Engineer: The target is a CENP-V/GFA domain-containing protein from Ruegeria.

Target sequence: MQGHCLCGTIRYEVDPPVLSCVSCHCDSCRRQCAAPMTTYFGVRDGQWRWTGEPPKTFNSSPGVERSFCPNCGTPISFRSQAMSDVLHLYVATLEDPNQLQPTLHVAHEERLDWLKLDDDLPVCIGPDYTKVQPIS

Starting minibinder: GKGYRRLPLTSPLTFRQVRRILEAFARQLERMGEDGAEALEVAEEQIEAYEDEDDDALADPEVLAALQALVDRVEAAENAHERREHQ

Structure prediction before any mutation:
């Protein structure tokens, strides 16, 4: 699987299978992506590589590092200290974002009340999907 | 609308995370007006009760159980509010 930012400067490659794919409603993800919700997938270190320029990073909150393209602004990834060997990449940056489908909504308590989805997926309180979708 | 299939709270949470969840529920419940008023009182009591807890400390099982009970009240308030909006 391959992905890139809007301008193509940031590029990555991922060796499947991915560990997770979830839709997140939290305030931090909404702000980083300037979107009402975002979907991301998790990959273990060793499953992914930058094949173009690496993104620029910043610490958005204690234990969370996020990345973006410094040329076009595209949000790329985040990493949480709670899952220090897993990179989360945004599905919208995949070459074919239809290859993955979310199985779960996380941080659902932070959702925008005008966003209505009829996908019948289960919802979680808080961001941690590992008790529902264990990483193995 | 349709009720959510909400999964139980089983993950460890820090008090930073507990406060964030409580504040999100409080904002949601305020927007429900009267339908959210009882659950909002419960949320505000929990926010006050944990005011002095260290952000990085893990919430113990009693805190998580109280939060789960609040989640159940929020769901009931959501259902009541949605019925009123469709009348």
């Amino acid at each position: 699987m391959q992905g890139h930012c809007l301008c193509g400067t940031i590029r990555y490659e991922v060796d499947p299978p991915v560990l997770s794919c979830v839709s997140c409603h939290c305030d931090s993800c909404r702000r980083q992506c300037a979107a009402p919700m975002t979907t991301y997938f998790g990959v273990r270190d060793g499953q992914w590589r930058w094949t173009g320029e690496p993104p620029k990073t910043f610490n958005s909150s204690p234990g969370v590092e996020r990345s973006f393209c410094p040329n076009c602004g595209t949000p790329i990834s985040f990493r949480s200290q709670a899952m220090s060997d897993v990179l989360h990449l945004y599905v919208a940056t995949l070459e074919d974002p239809n290859q993955l489908q979310p199985t779960l909504h996380v941080a659902h308590e932070e959702r925008l009340d005008w966003l209505k989805l009829d996908d019948d997926l289960p919802v979680c309180i808080g961001p941690d999907y590992t008790k529902v979708q264990p990483i193995s | 609308g349709k009720g959510y299939r909400r999964l139980p709270l089983t993950s460890p949470l820090t008090f930073r995370q507990v406060r964030r969840i409580l504040e999100a529920f409080a904002r949601q419940l305020e927007r429900m007006g009267e339908d959210g008023a009882e659950a909002l009182e419960v949320a505000e009591e929990q926010i006050e009760a944990y005011e002095d807890e260290d952000d990085d400390a893990l919430a113990d099982p009693e805190v998580l159980a109280a939060l789960q009970a609040l989640v159940d009240r929020v769901e009931a308030a959501e259902n009541a509010h949605e019925r009123r909006e469709h009348q």

Analyst: Every structure and effect on binding here comes from computation, not experiment.

Engineer: The first candidate puts alanine in place of the binder's Thr10, which grazes target Lys131, and glycine in place of Ala24, which rests against target Glu109 and Glu110. How does it fare?

Analyst: Predicted affinity is far lower, with no reliable binding pose. Glycine removes a packing methyl group and may loosen the first helix, though either mutation could be responsible.

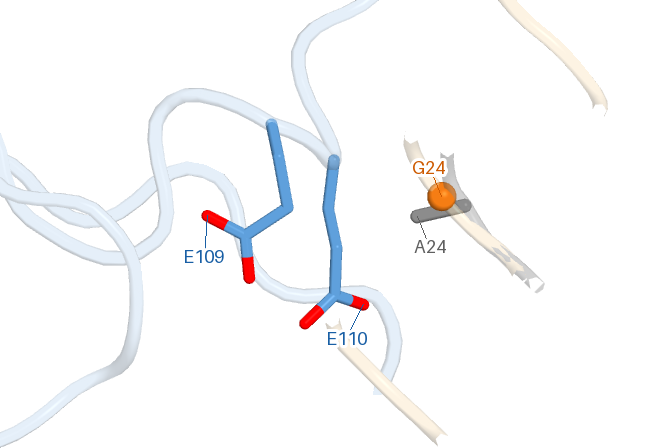
Glycine in place of Ala24 beside target Glu109 and Glu110, with the old side chain gray, the new orange and target residues blue. Each close-up shows one of several predicted models, with close polar atoms joined by dashes; the description keeps to bonds found in a majority of the models.

Engineer: What about aspartate for Lys2, methionine for Arg20 and leucine for Arg31? Lys2 brushes target Asp118, Arg20 hydrogen-bonds to target Ser28 and pairs with Glu110, and Arg31 pairs with target Asp113.

Analyst: It ranks far lower and cannot be placed confidently. Removing positive charges that face acidic residues probably costs both salt bridges.

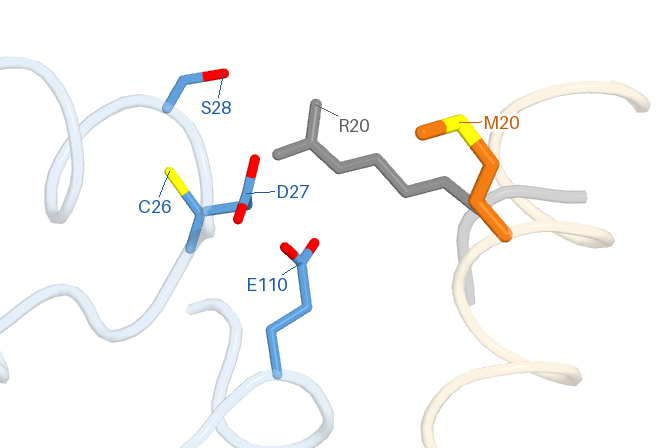
Methionine for Arg20, overlaid on the reference pose, near target Ser28 and Glu110.

Engineer: Next, phenylalanine replaces Arg20, methionine replaces Phe25, which packs against target Glu109 and Ile125, and aspartate replaces Glu82, which has no steady contact.

Analyst: This is a much poorer predicted binder, with an uncertain pose. Phenylalanine cannot supply arginine's polar bonds, and methionine may pack less firmly than a ring.

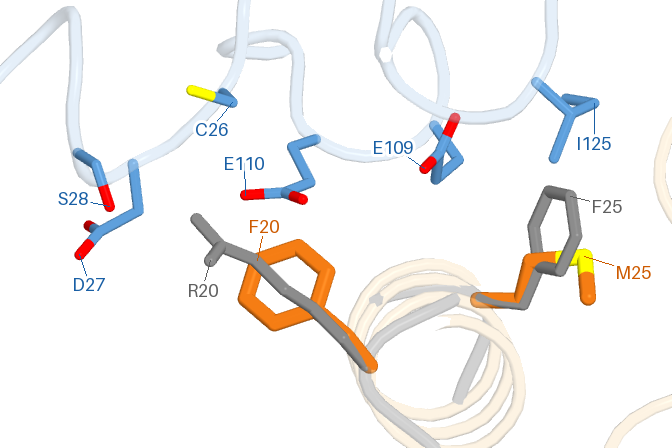
Phenylalanine for Arg20 and methionine for Phe25, overlaid on the reference pose, near target Ser28, Glu109, Glu110 and Ile125.

Engineer: And isoleucine in place of Leu9, which lies against target Ile125, with glutamate for Gln68, which has no lasting contact?

Analyst: Predicted affinity is higher, so this becomes the reference. Ile9 still meets target Ile125, and Glu68 makes no steady contact. The binder's Arg6 no longer sits close to target Arg111, which may ease repulsion, but neither mutation can be credited alone.

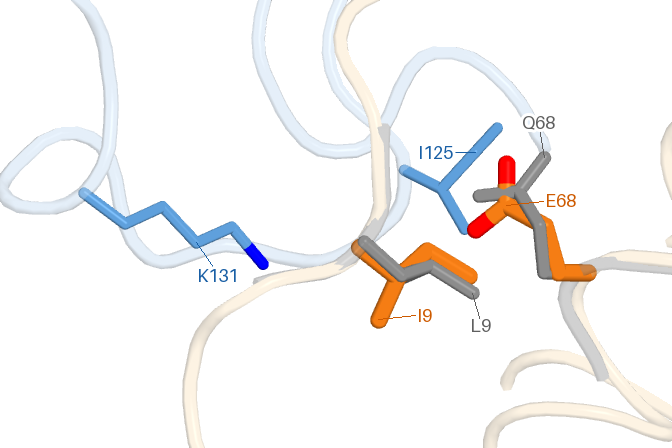
Isoleucine for Leu9 and glutamate for Gln68, with target Ile125 and Lys131.

Engineer: Now glutamate replaces Ser11, aspartate replaces Gln17 and tyrosine replaces Arg20. Ser11 hydrogen-bonds to target Asp128 and touches Lys131, Gln17 skims target Pro127, and Arg20 holds target Ser28 and Glu110.

Analyst: It ranks far lower, without a dependable pose. The Arg20 salt bridge is impossible with tyrosine, and Glu11 may repel target Asp128.

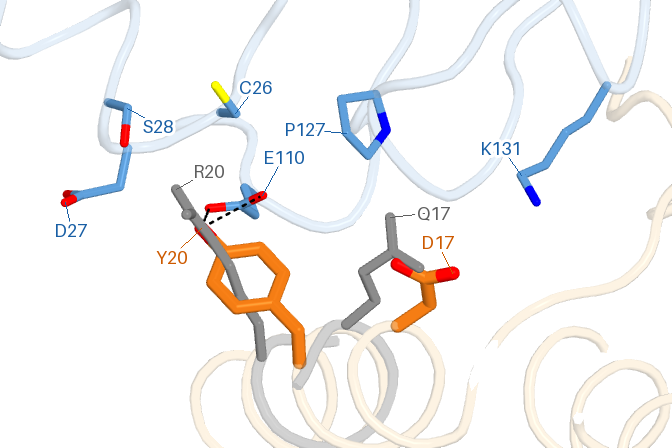
Tyrosine for Arg20 and aspartate for Gln17, with target Ser28, Glu110 and Pro127.

Engineer: How about aspartate for Arg16, which brushes target Pro62, and leucine for Gln28, which grazes target Glu109 and Arg111?

Analyst: Predicted affinity is much lower. Asp16 has no steady contact, and Leu28 only skims target Arg111. Elsewhere, binder Tyr4 leaves target Arg111, Arg5 loses its hydrogen bond to target Asp120, and Arg20 loses its salt bridge. Added negative charge and lost polarity may both suit this largely acidic surface badly.

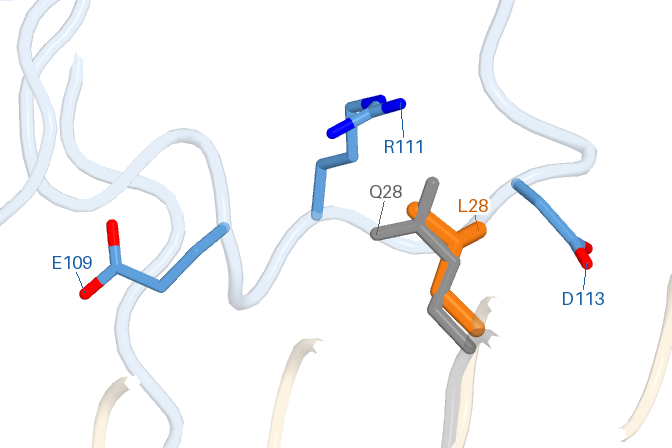
Leucine for Gln28, with target Glu109, Arg111 and Asp113.

Engineer: Take valine for Arg5, asparagine for Ile21 and arginine for Ala24. Arg5 bonds to the backbone of target Asp120 and Val123 and packs against Pro122. Ile21 and Ala24 meet target Glu109, and Ile21 also covers Ile125.

Analyst: That is a far poorer predicted binder, with no trustworthy pose. Plausibly, valine is too short, asparagine too polar or arginine too bulky.

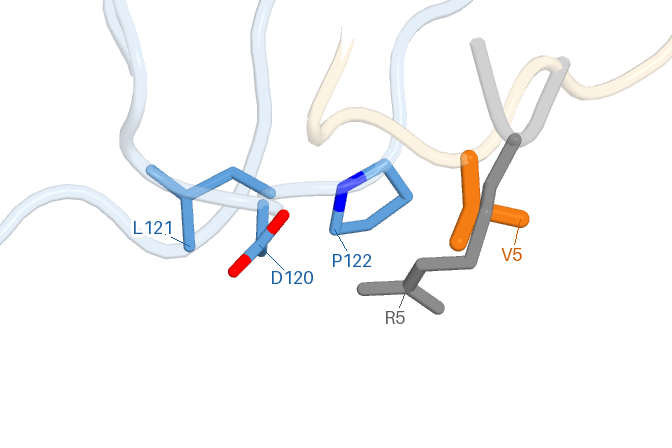
Valine for Arg5, with target Asp120, Leu121 and Pro122.

Engineer: What of phenylalanine for Tyr4 and valine for Leu7? Tyr4 lies against target His108, Arg111 and Val123. Leu7 touches target Pro122, Cys124 and Val132, and pairs backbones with Val123.

Analyst: It ranks much lower. Phe4 keeps the same neighbours, while Val7 keeps all but target Pro122. Shorter reach at position 7 may matter, as may the missing tyrosine hydroxyl.

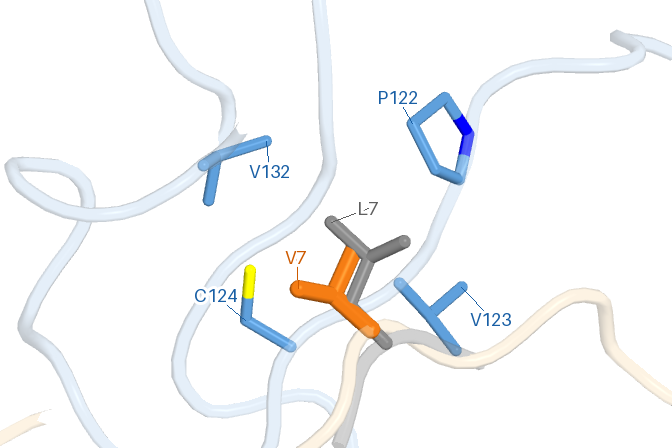
Valine for Leu7, with target Pro122, Val123, Cys124 and Val132.

Engineer: Suppose phenylalanine replaces Tyr4 again, with alanine for Gly3 and glutamine for Glu75, neither of which steadily touches the target.

Analyst: Predicted affinity is far lower, although the contacts at all three positions are unchanged and offer no explanation. Phe4 is common to both setbacks, which casts suspicion on it without isolating it.

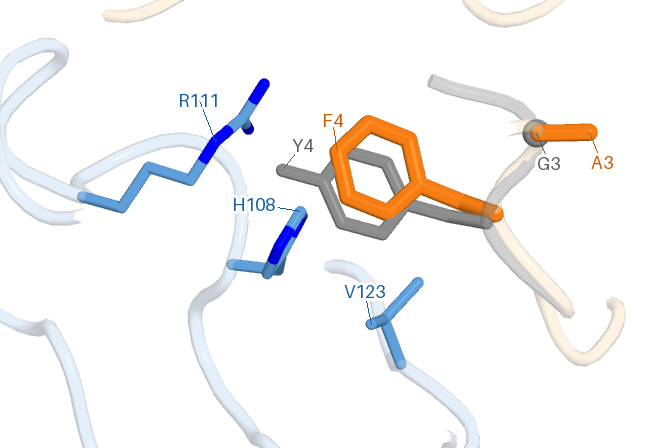
Phenylalanine for Tyr4 and alanine for Gly3, with target His108, Arg111 and Val123.

Engineer: Then tyrosine for Lys2, arginine for Ser11 and leucine for Gln28? Lys2 brushes target Asp118, Ser11 bonds to target Asp128, and Gln28 grazes target Glu109 and Arg111.

Analyst: It is a much poorer predicted binder, and its placement is uncertain. Position 11 may need a small side chain whatever the charge, but Leu28 is also suspect.

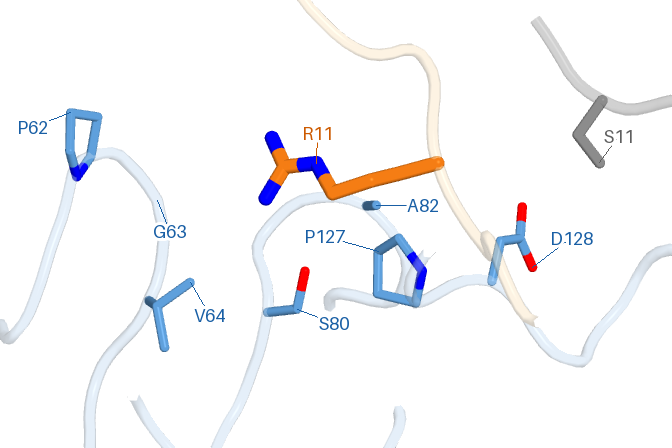
Arginine for Ser11, overlaid on the reference pose, near target Pro62, Pro127 and Asp128.

Engineer: What if lysine replaces both Arg5, which engages target Asp120, Pro122 and Val123, and Arg20, which bonds to target Ser28 and Glu110?

Analyst: Predicted affinity is lower. Lys5 retains only the backbone pairing with target Val123, and Lys20 just brushes target Glu110. Charge alone seems insufficient: arginine reaches farther and offers more hydrogen-bond donors.

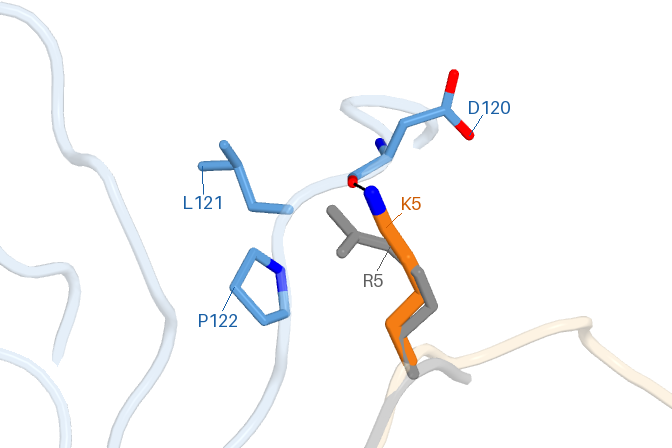
Lysine for Arg5, with target Asp120, Leu121 and Pro122.

Engineer: And glutamine in place of both Arg16, lightly touching target Pro62, and Phe25, packed against target Glu109 and Ile125?

Analyst: This ranks far lower. Gln16 has no steady contact, Gln25 hydrogen-bonds to the backbone of target Glu109, and binder Ala24 loses its packing there. The new bond probably cannot repay the lost hydrophobic cover on target Ile125.

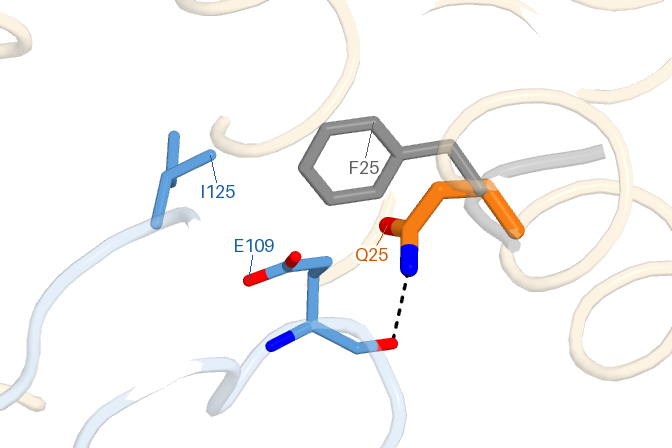
Glutamine for Phe25, with target Glu109 and Ile125.

Engineer: Consider leucine for Ile21, which meets target Glu109 and Ile125, and tyrosine for Glu78, which forms a salt bridge with target Arg111.

Analyst: Predicted affinity is much lower, and no convincing pose emerges. The lost charge pair could explain it, as could leucine's different branching.

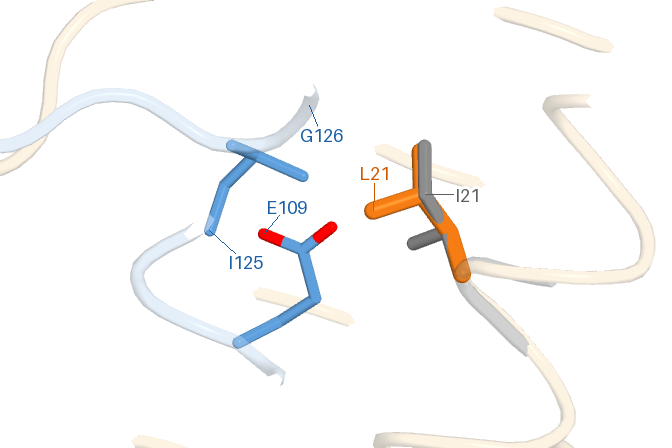
Leucine for Ile21, overlaid on the reference pose, near target Glu109, Ile125 and Gly126.

Engineer: How does histidine do in place of Ile9, against target Ile125, along with tyrosine for Arg31, the partner of target Asp113?

Analyst: The result is a far poorer predicted binder with no settled pose. Histidine likely suits the nonpolar contact less well, and tyrosine cannot form the salt bridge.

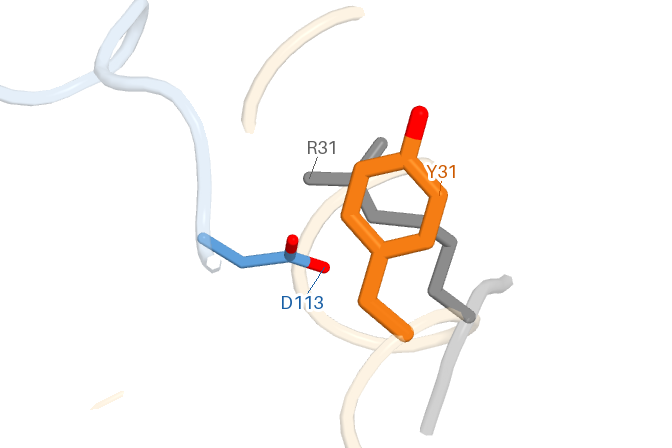
Tyrosine for Arg31, overlaid on the reference pose, near target Asp113.

Engineer: Now arginine replaces Lys2, which brushes target Asp118, and Gln28, which grazes target Glu109 and Arg111. Valine replaces Ala43, which has no steady contact.

Analyst: It ranks higher and becomes the reference. Arg28 packs against target Glu109 and Arg111, bonds to the Arg111 backbone and forms a salt bridge with Asp113. Arg2 and Val43 make no lasting contact. Binder Ser11 gains a hydrogen bond to target Thr130, while Leu7 leaves target Val132. Arg28 is the likeliest contributor despite the like charge of target Arg111, though it is not isolated.

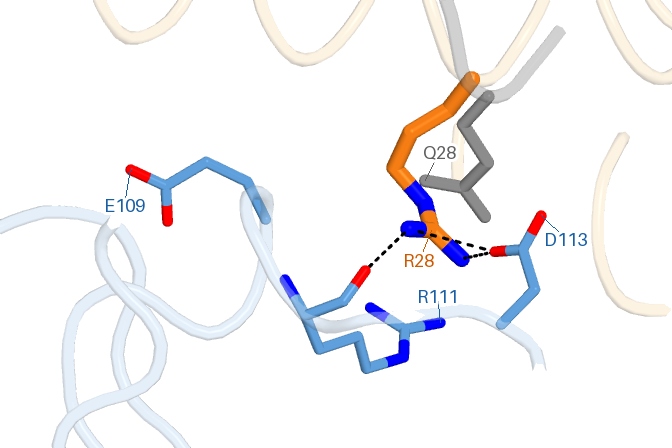
Arginine for Gln28, with target Glu109, Arg111 and Asp113.

Engineer: What about tyrosine for Arg16, now resting on target Pro62, plus alanine for Glu62 and arginine for Ala66, both without steady contacts?

Analyst: Predicted affinity is about the same, so the reference stays. Tyr16 packs against target Ser61 and Pro62, and the other two still make no steady contact. Binder Gln17 gains a hydrogen bond to target Tyr129 while Thr10 leaves target Lys131, perhaps an even trade.

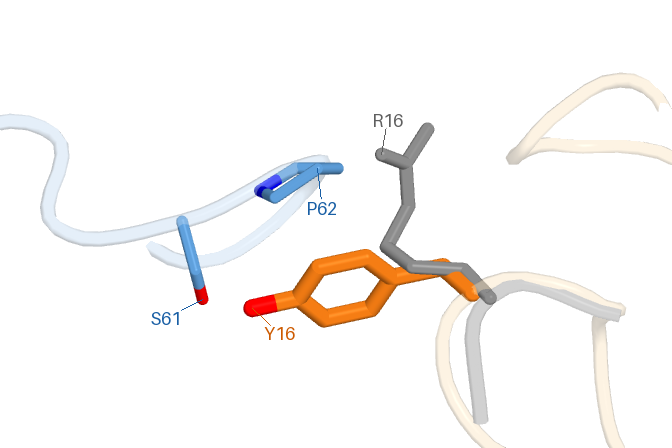
Tyrosine for Arg16, with target Ser61 and Pro62.

Engineer: Next come glutamate for Leu13 and leucine for Gln17, which both skim target Pro127, and threonine for Arg31, paired with target Asp113.

Analyst: It ranks far lower and lacks a reliable pose. Every candidate without Arg31 fares this way, suggesting its salt bridge matters, although other mutations always accompany the loss.

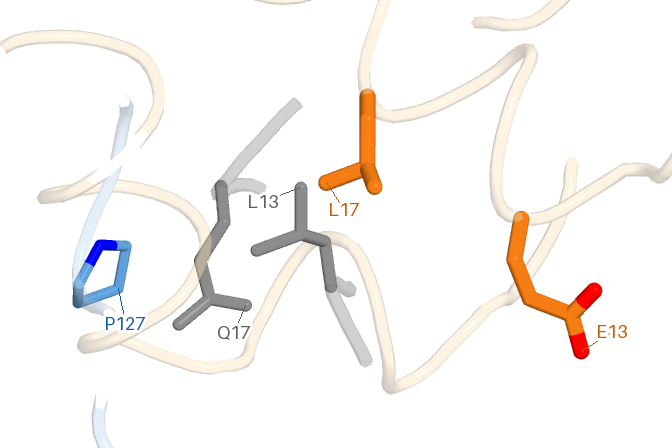
Glutamate for Leu13 and leucine for Gln17, overlaid on the reference pose, near target Pro127.

Engineer: And methionine for Gln46, which has no steady contact, with isoleucine for Val71, which touches target Ile125?

Analyst: The ranking is essentially unchanged, and neither is kept. Ile71 meets the same target residue, Met46 makes no lasting contact, and binder Thr10 leaves target Lys131. The extra carbon seems tolerated.

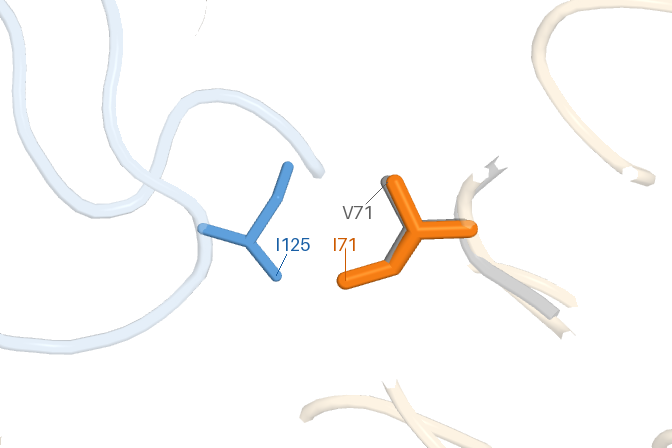
Isoleucine for Val71, with target Ile125.

Engineer: What if tyrosine again replaces Arg16 at target Pro62, with arginine for Ala80, which has no steady contact?

Analyst: It is a comparable predicted binder, so the reference stands. Tyr16 rests on target Pro62, and Arg80 finds no steady partner. Binder Pro8, Thr10 and Ser11 gain hydrogen bonds to target Lys131, Thr130 and Tyr129 respectively, while Thr10 loses its packing on Lys131. Extra bonds on an exposed loop may just replace bonds to water.

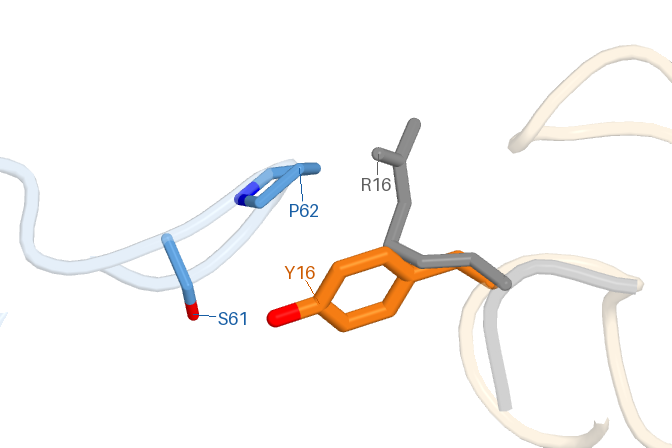
Tyrosine for Arg16, with target Ser61 and Pro62.

Engineer: Which design is best overall?

Analyst: The one carrying Arg2, Ile9, Arg28, Val43 and Glu68. Its predicted affinity is far higher than the starting design's, and its modelled interface is confident.

Final sequence: GRGYRRLPITSPLTFRQVRRILEAFARRLERMGEDGAEALEVVEEQIEAYEDEDDDALADPEVLAALEALVDRVEAAENAHERREHQ

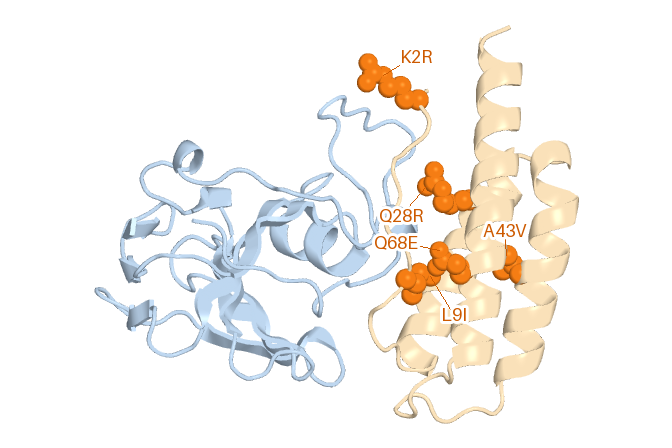
The final complex, with the target pale blue, the binder pale orange and side chains that differ from the start as orange spheres.

Engineer: What does this target want from a binder?

Analyst: The predictions favor a loop whose Arg5 and Leu7 pair backbones with target Val123, with Tyr4 against target His108 and a small, polar Ser11 at target Asp128. They favor hydrophobic side chains around target Ile125, here binder Ile9, Ile21, Phe25 and Val71, with a compact Ala24 against target Glu109.

Around that core, they favor binder Arg20 for target Ser28 and Glu110, Arg28 and Arg31 for target Asp113, and Glu78 for target Arg111. Position 16 accepts arginine or tyrosine, and position 71 valine or isoleucine.

They disfavor removing those salt bridges, placing polar residues around target Ile125, and assuming that lysine can stand in for arginine or phenylalanine for tyrosine. Since the mutations come in groups, each single-position preference remains an inference.